# Fitting a minibinder to an Olsenella UPF0102 protein

The binder covers a largely helical surface on UPF0102 protein B5F73_01720 from Olsenella. One end of this surface is rich in arginines, with acidic residues among them, while the other offers leucine, alanine, valine and proline.

Target sequence: MCEVCLEVPVDSTRVGERWRVDPHELGRRGEAVAQRSLLARGWQVLGKNWRTGFGEVDIIAIDPDARLGTVSLIEVKTRLEGDDGEEILPEMAVDDRRQRRYLNAANLFLQANDWASVVRFDVIAITVSKDGVAHLHHVKDAYGIDG

Starting binder, 69 residues long: SKRKRRIEKIIKKLEYLNFRIGNILDDLLYDAEKAGEKGKEATKATKEMIDSFDEIFSKIFKFLFKLLQ

Modelled complex:
Amino acid sequence: MCEVCLEVPVDSTRVGERWRVDPHELGRRGEAVAQRSLLARGWQVLGKNWRTGFGEVDIIAIDPDARLGTVSLIEVKTRLEGDDGEEILPEMAVDDRRQRRYLNAANLFLQANDWASVVRFDVIAITVSKDGVAHLHHVKDAYGIDG
Amino acid sequence: SKRKRRIEKIIKKLEYLNFRIGNILDDLLYDAEKAGEKGKEATKATKEMIDSFDEIFSKIFKFLFKLLQ
Repeated sequence: MCEVCLEVPVDSTRVGERWRVDPHELGRRGEAVAQRSLLARGWQVLGKNWRTGFGEVDIIAIDPDARLGTVSLIEVKTRLEGDDGEEILPEMAVDDRRQRRYLNAANLFLQANDWASVVRFDVIAITVSKDGVAHLHHVKDAYGIDG
Repeated sequence: SKRKRRIEKIIKKLEYLNFRIGNILDDLLYDAEKAGEKGKEATKATKEMIDSFDEIFSKIFKFLFKLLQ
């Protein structure tokens, strides 16, 4: 399990006004932060919000450090600091239904994309502080399905 | 090396700009969407600008990481 931790500036004047009262905007901003962090780390983003019969995948991307033919299906979780005051739960605490959904999505992806040979599942967890800084934790291979 | 260090500094500066300009564009999109029907054309134009912005930065970062190799 590999984790990347980043601090990203966001507009502090908008944290309590737009993001707290509009859950759709909070999710969208988290996905944008996640995507831009990937680009800044040399990743290639292939797609966003991929809808399958089994659910939606937030980001599809290629890790430049992974073996050729590896694609990452990435879930982005975004929350505001202080909602419950607790730590971000470990990725391994994700329920079996969600893990099975991602496994099914992986099978669909491999069937449709013959250039891909391995699917990896990542989680990007983002906590937006009241000071206007987003704390990003990118956990690579969060479910360990291929291991 | 001195060259590698300069490229790394450029990457850090561009990372900062990527987030800062990206936040501005996301704010413009939010404002355009909140205008409803009146903001429909602005919403479309802003989404297209964000896509172009992300594509350009993707190419720039790929180029710079290639230079680090």

The binder meets the target with two helices. Each trial alters the current lead, the best design so far, and is judged against it. Every structure and binding outcome described here is computed rather than measured.

## Trial 1: Asn18→Arg + Phe65→Tyr

In the binder's first helix, Asn18 hydrogen-bonds to the backbone of target Arg36. In its second, Phe65 rests on target Ala40, Arg41 and Gly42. What do an added positive charge and hydroxyl do?

Result: Predicted binding is much weaker, and no reliable bound arrangement emerges. Repulsion from target Arg36 is plausible, but the substitutions cannot be separated here.

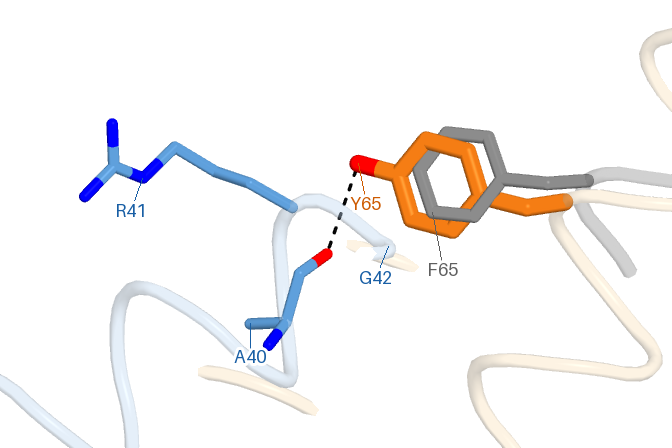
Phe65→Tyr beside target Ala40, Arg41 and Gly42, with the old side chain gray, the new one orange and target residues blue. Only one of the repeated predictions is pictured each time, with dashes for its possible hydrogen bonds; some don't hold up in repeat predictions, and the text doesn't count them.

## Trial 2: Phe61→Val

Phe61, in the second helix, covers target Leu39 and Ala40. Can a smaller nonpolar side chain do its job?

Result: Predicted binding weakens. Valine reaches only Ala40. Binder Phe57 now touches both target residues, apparently without making up for the missing ring.

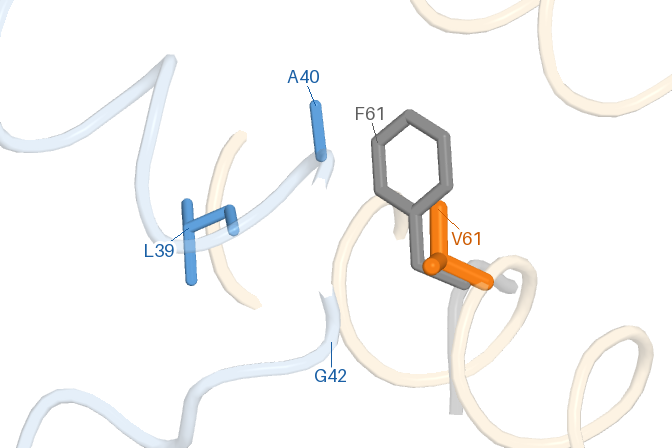
Phe61→Val near target Leu39, Ala40 and Gly42.

## Trial 3: Asn23→Asp + Phe65→Tyr

Asn23, in the first helix, hydrogen-bonds to the backbone of target Pro9, and Phe65 lies against target Ala40 through Gly42. How does an acid fare alongside the tyrosine?

Result: Predicted binding is stronger, and both substitutions enter the current lead. Asp23 forms a salt bridge with target Arg29 and hydrogen-bonds to the backbone of target Asp11, despite that residue's like charge. Tyr65 bonds to the backbone of target Ala40. Either could explain the gain, and tyrosine's acceptance here casts suspicion on the arginine in trial 1.

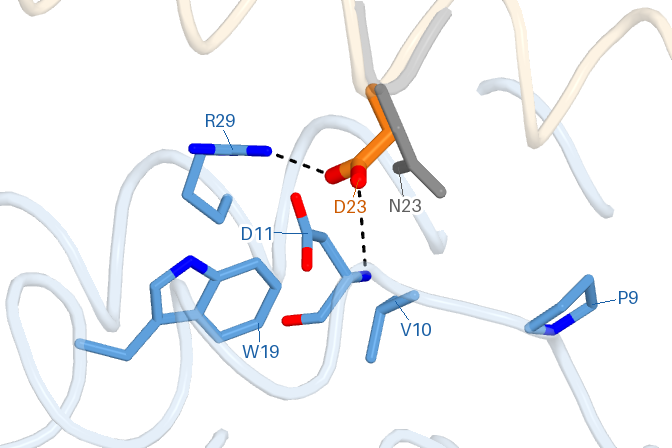
Asn23→Asp among target Pro9, Asp11 and Arg29.

## Trial 4: Phe19→Thr

Phe19, in the first helix, nestles among target Val8, Pro9, Val33, Arg36 and Ser37. What happens with a small, polar replacement?

Result: Predicted binding becomes much weaker. Of those partners, threonine keeps only Val8 and Pro9. The ring probably matters because it spans the gap between the target's strand and helix.

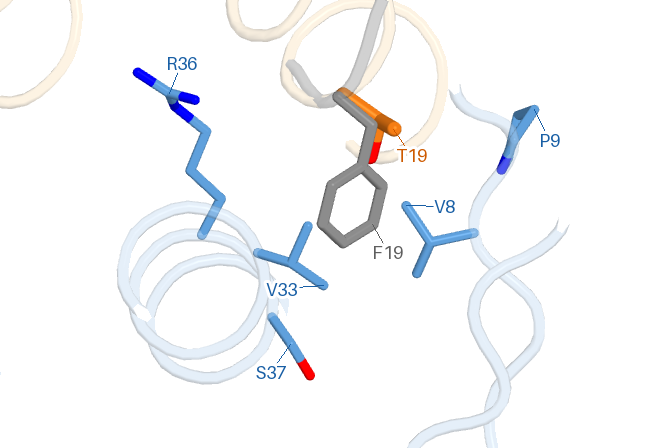
Phe19→Thr with target Val8, Pro9, Val33, Arg36 and Ser37.

## Trial 5: Tyr16→Phe + Phe19→Glu

Tyr16 leans on target Pro9, and Phe19's neighbors include target Arg36. What if the first loses its hydroxyl and the second turns acidic?

Result: The pair gives much weaker predicted binding. Phe16 still touches Pro9. Glu19 forms a salt bridge with Arg36 but gives up target Pro9, Val33 and Ser37, suggesting that a charge pair repays little of the lost packing.

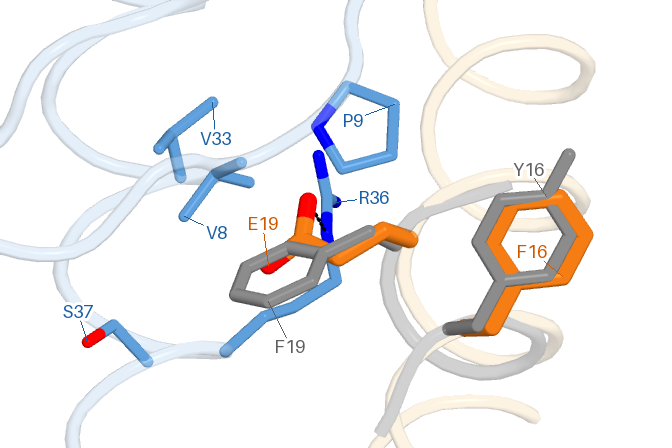
Tyr16→Phe + Phe19→Glu near target Val8, Pro9 and Arg36.

## Trial 6: Tyr30→Glu + Phe53→Tyr

Tyr30, in the first helix, lies against target Arg18 and Glu25, while Phe53, in the second, touches target Arg36. Do these charged neighbors prefer more polar partners?

Result: Predicted binding is far weaker. Glu30 pairs with target Arg18 and Arg29 but sits near the like-charged Glu25, and Tyr53 only grazes Arg36. Repulsion and lost aromatic packing may both contribute.

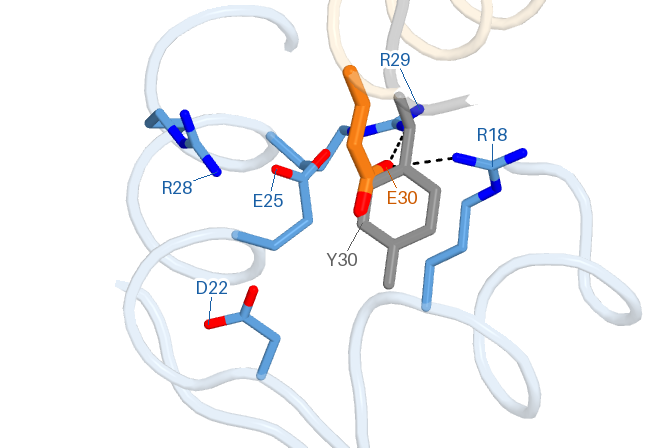
Tyr30→Glu among target Arg18, Glu25 and Arg29.

## Trial 7: Phe19→Trp + Asp27→Met

Phe19 sits between the target's strand and helix. Farther along the binder's first helix, Asp27 forms salt bridges with target Arg14, Arg18 and Arg29. What comes of a larger ring and a neutral chain?

Result: Predicted binding weakens sharply, and the binder cannot be placed with confidence. Crowding by tryptophan, lost charge pairing or both could be responsible.

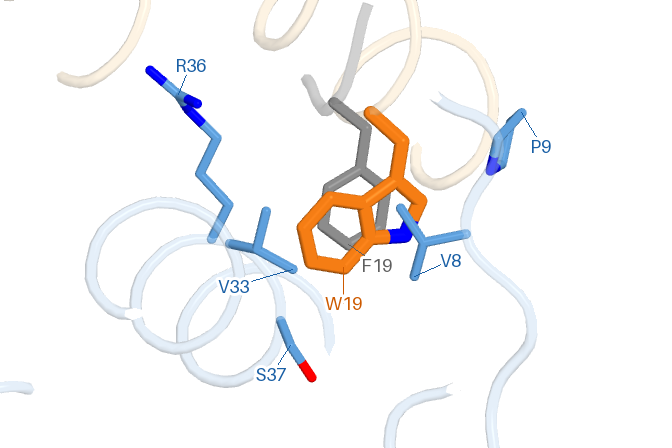
Phe19→Trp beside target Val8, Val33 and Arg36.

## Trial 8: Leu29→Gly + Tyr30→His

Leu29 rests on target Arg28, and Tyr30 on target Arg18 and Glu25. How does this patch respond to smaller residues?

Result: Much weaker binding is predicted, with no dependable complex to inspect. Both substitutions reduce packing surface, and glycine may also loosen the helix.

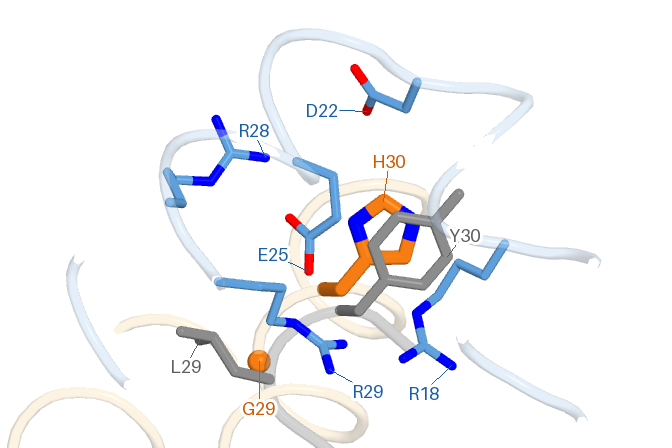
Leu29→Gly + Tyr30→His near target Arg18, Glu25 and Arg28.

## Trial 9: Phe19→Asp

Phe19 touches target Arg36 as well as the nonpolar Val8, Pro9 and Val33. Does a short acid suit that mixture?

Result: Predicted binding is much weaker. Asp19 pairs with Arg36 and hydrogen-bonds to target Thr13, but abandons the nonpolar contacts. As with glutamate, polar bonds seem a poor exchange for the ring.

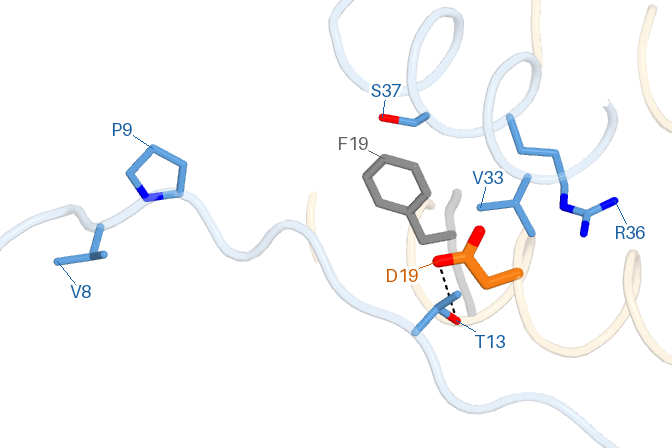
Phe19→Asp with target Val8, Pro9, Thr13 and Arg36.

## Trial 10: Glu15→Gln + Ser58→Gly

Glu15, in the first helix, touches target Ala40, and Ser58, in the second, touches target Leu39. What follows from removing a charge and a small side chain?

Result: Predicted binding strengthens, and the current lead takes both substitutions. Gln15 hydrogen-bonds to the backbone of Ala40, while Gly58 hardly meets Leu39. An amide can donate a hydrogen bond where a carboxylate cannot, a plausible explanation, although neither substitution is tested alone.

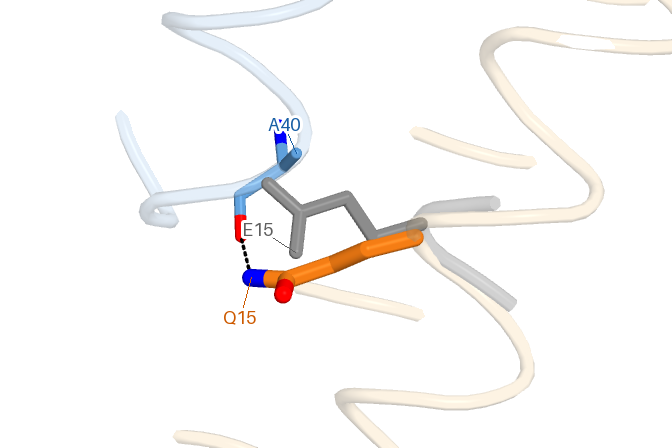
Glu15→Gln beside target Ala40.

## Trial 11: Phe53→Val

In the current lead, Phe53 only brushes target Arg36. Does its size matter?

Result: Predicted binding is about the same, and the current lead stays. Valine makes no consistent target contact, so this position appears peripheral.

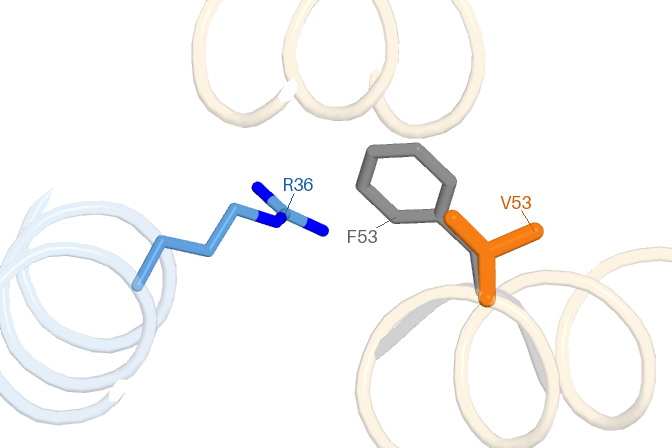
Phe53→Val near target Arg36.

## Trial 12: Asp23→Ser + Tyr65→Arg

Asp23 engages target Arg29 and the backbone of target Asp11. Tyr65 bonds to the backbone of target Ala40 and covers target Arg41 and Gly42. Can other hydrogen-bonding residues stand in?

Result: Weaker binding is predicted. Ser23 bonds to the backbone of target Val10 but offers no salt bridge. Arg65 keeps the backbone bond with less packing. Either loss could account for the decline.

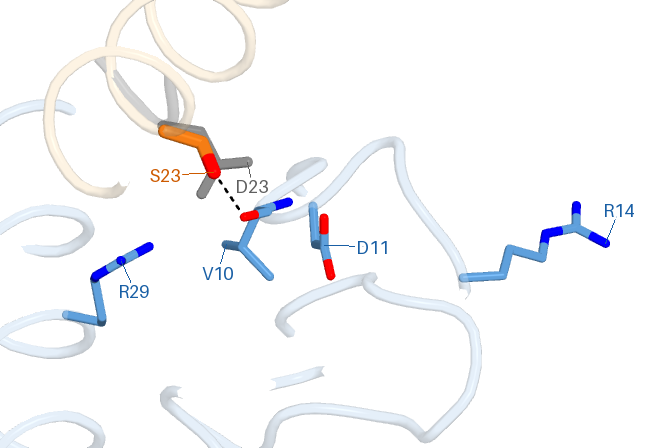
Asp23→Ser among target Val10, Asp11 and Arg29.

## Trial 13: Gly22→Ile + Asp26→Glu

In the first helix, Gly22's backbone hydrogen-bonds to target Arg36, and Asp26 pairs with target Arg29 and Arg36. What does extra bulk do here?

Result: Predicted binding is far weaker, and the binder's position becomes uncertain. The helix may approach the target too closely for larger residues, though no contacts are available to confirm this.

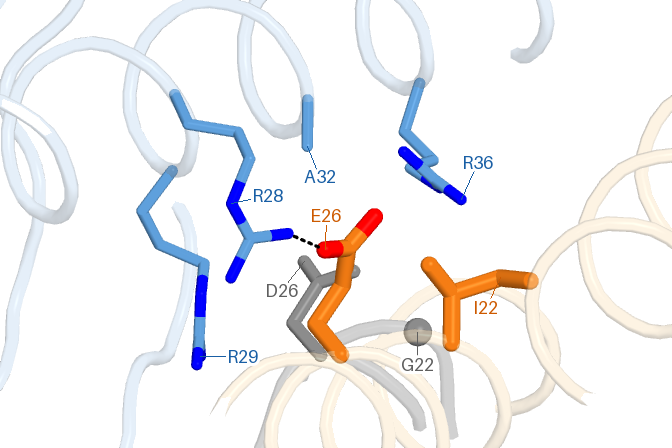
Gly22→Ile + Asp26→Glu near target Arg29, Ala32 and Arg36.

## Trial 14: Asp54→Glu

Asp54, in the second helix, pairs with target Arg36 and touches target Leu39. Does a longer reach change anything?

Result: Predicted binding is essentially unchanged, so Asp54 stays. Glutamate adds a hydrogen bond to target Gln35 and a salt bridge to target Lys48. Binder Asp26 meanwhile loses its salt bridge to target Arg29, perhaps offsetting them.

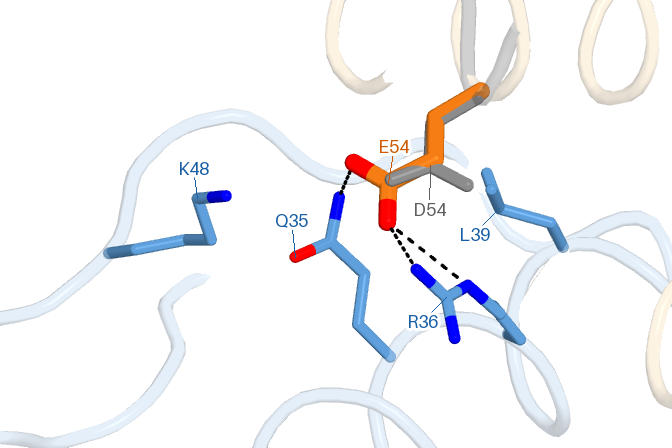
Asp54→Glu with target Gln35, Arg36, Leu39 and Lys48.

## Trial 15: Gln15→His + Asp23→Leu

Gln15 bonds to the backbone of target Ala40, while Asp23 engages target Asp11 and Arg29. Can packing replace these polar links?

Result: Predicted binding turns much weaker. His15 touches target Leu6 and Ala40, and Leu23 touches target Val10 and Trp19. The hydrogen bonds and salt bridge at these positions disappear, probably outweighing the new packing.

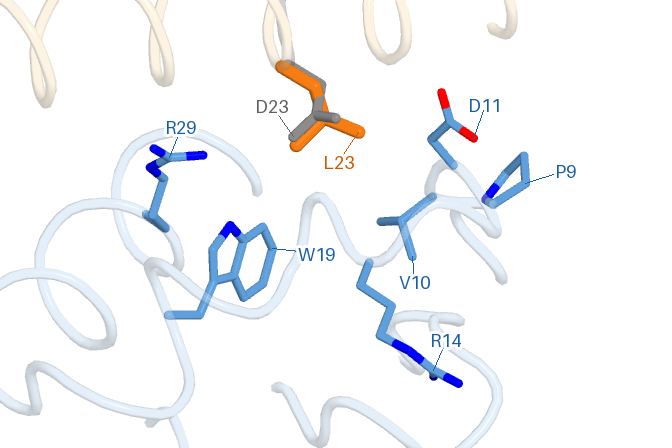
Asp23→Leu among target Val10, Asp11, Trp19 and Arg29.

## Trial 16: Asn18→Phe

Asn18 lies against target Arg36 and hydrogen-bonds to its backbone. What if a ring replaces the amide?

Result: Predicted binding is stronger, and Phe18 joins the current lead. It gives up the hydrogen bond but spreads across target Arg36, Leu39 and Ala40. Covering this largely nonpolar patch appears to be worth more.

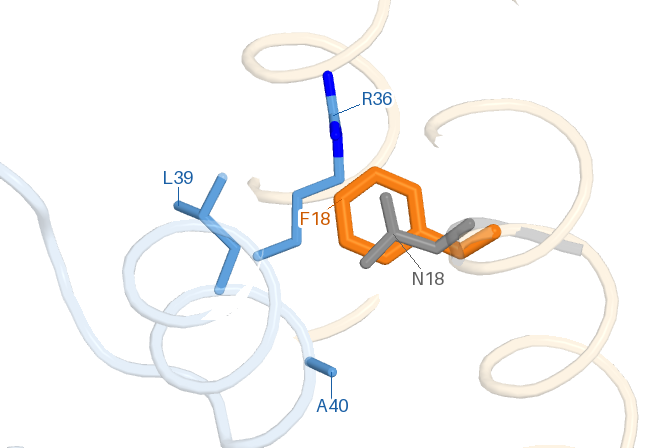
Asn18→Phe beside target Arg36, Leu39 and Ala40.

## Trial 17: Phe19→Val + Phe61→Asn

Phe19 now contacts target Val8, Pro9, Arg36, Ser37 and Ala40, while Phe61 covers target Leu39 and Ala40. With Phe18 nearby, can these rings be spared?

Result: Predicted binding is much weaker, with no convincing docked structure. Lost packing is the likely cause, since shrinking either residue alone also weakens predicted binding.

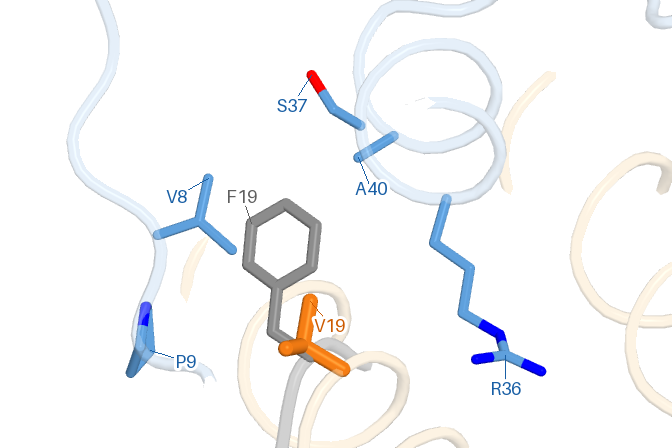
Phe19→Val near target Val8, Pro9, Arg36 and Ala40.

## Trial 18: Tyr65→Gln

Tyr65 bonds to the backbone of target Ala40 and rests on target Arg41 and Gly42. How does a flexible amide compare?

Result: Predicted binding holds about level, and Tyr65 stays. Glutamine loses Gly42 but keeps the hydrogen bond and the Arg41 contact, suggesting that the ring is optional.

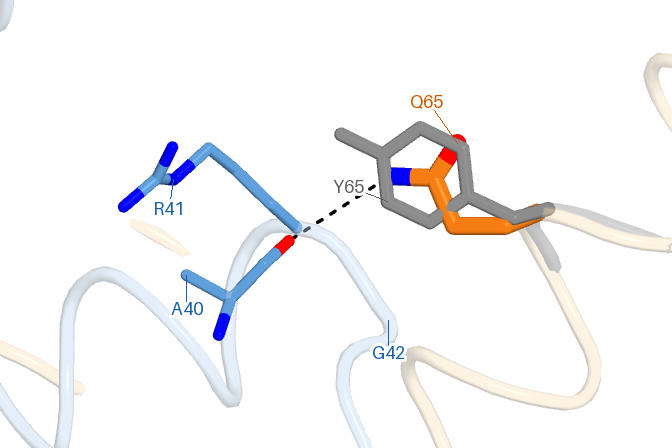
Tyr65→Gln beside target Ala40, Arg41 and Gly42.

## The final design

The best design comes from trial 16 and carries Glu15→Gln + Asn18→Phe + Asn23→Asp + Ser58→Gly + Phe65→Tyr. Its predicted binding is much stronger than the starting binder's, and its interface is modelled with confidence.

Final sequence: SKRKRRIEKIIKKLQYLFFRIGDILDDLLYDAEKAGEKGKEATKATKEMIDSFDEIFGKIFKFLYKLLQ

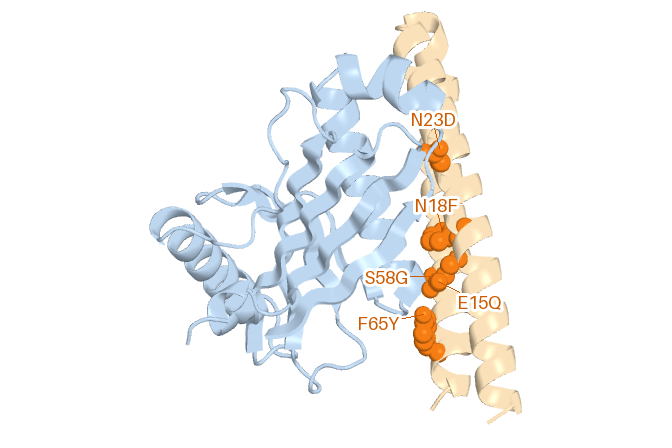
The final complex, with the target pale blue, the binder pale orange and side chains that differ from the start as orange spheres.

## What this target wants from a binder

The predictions favor phenylalanine at binder positions 18, 19 and 61. Phe19 links target Val8 and Pro9 to the helix bearing target Arg36, while Phe18 and Phe61 cover target Leu39 and Ala40. Nearby, they favor hydrogen-bond donors facing the backbone of target Ala40: glutamine at 15, and tyrosine or glutamine at 65.

Toward the arginine-rich end, they favor aspartates at binder positions 23, 26 and 27 around target Arg29, with Leu29 and Tyr30 packing alongside and a small residue at 22. These preferences, like those for the donors, rest mostly on paired substitutions and are less certain. Position 53 tolerates valine, and 54 accepts either acid.

The predictions argue most clearly against small or acidic replacements for Phe19, and against shrinking Phe61. More tentatively, they discourage tryptophan at 19, arginine at 18, glutamate at 30, glycine at 29, added bulk at 22 and 26, and removing the charge at 23 or 27.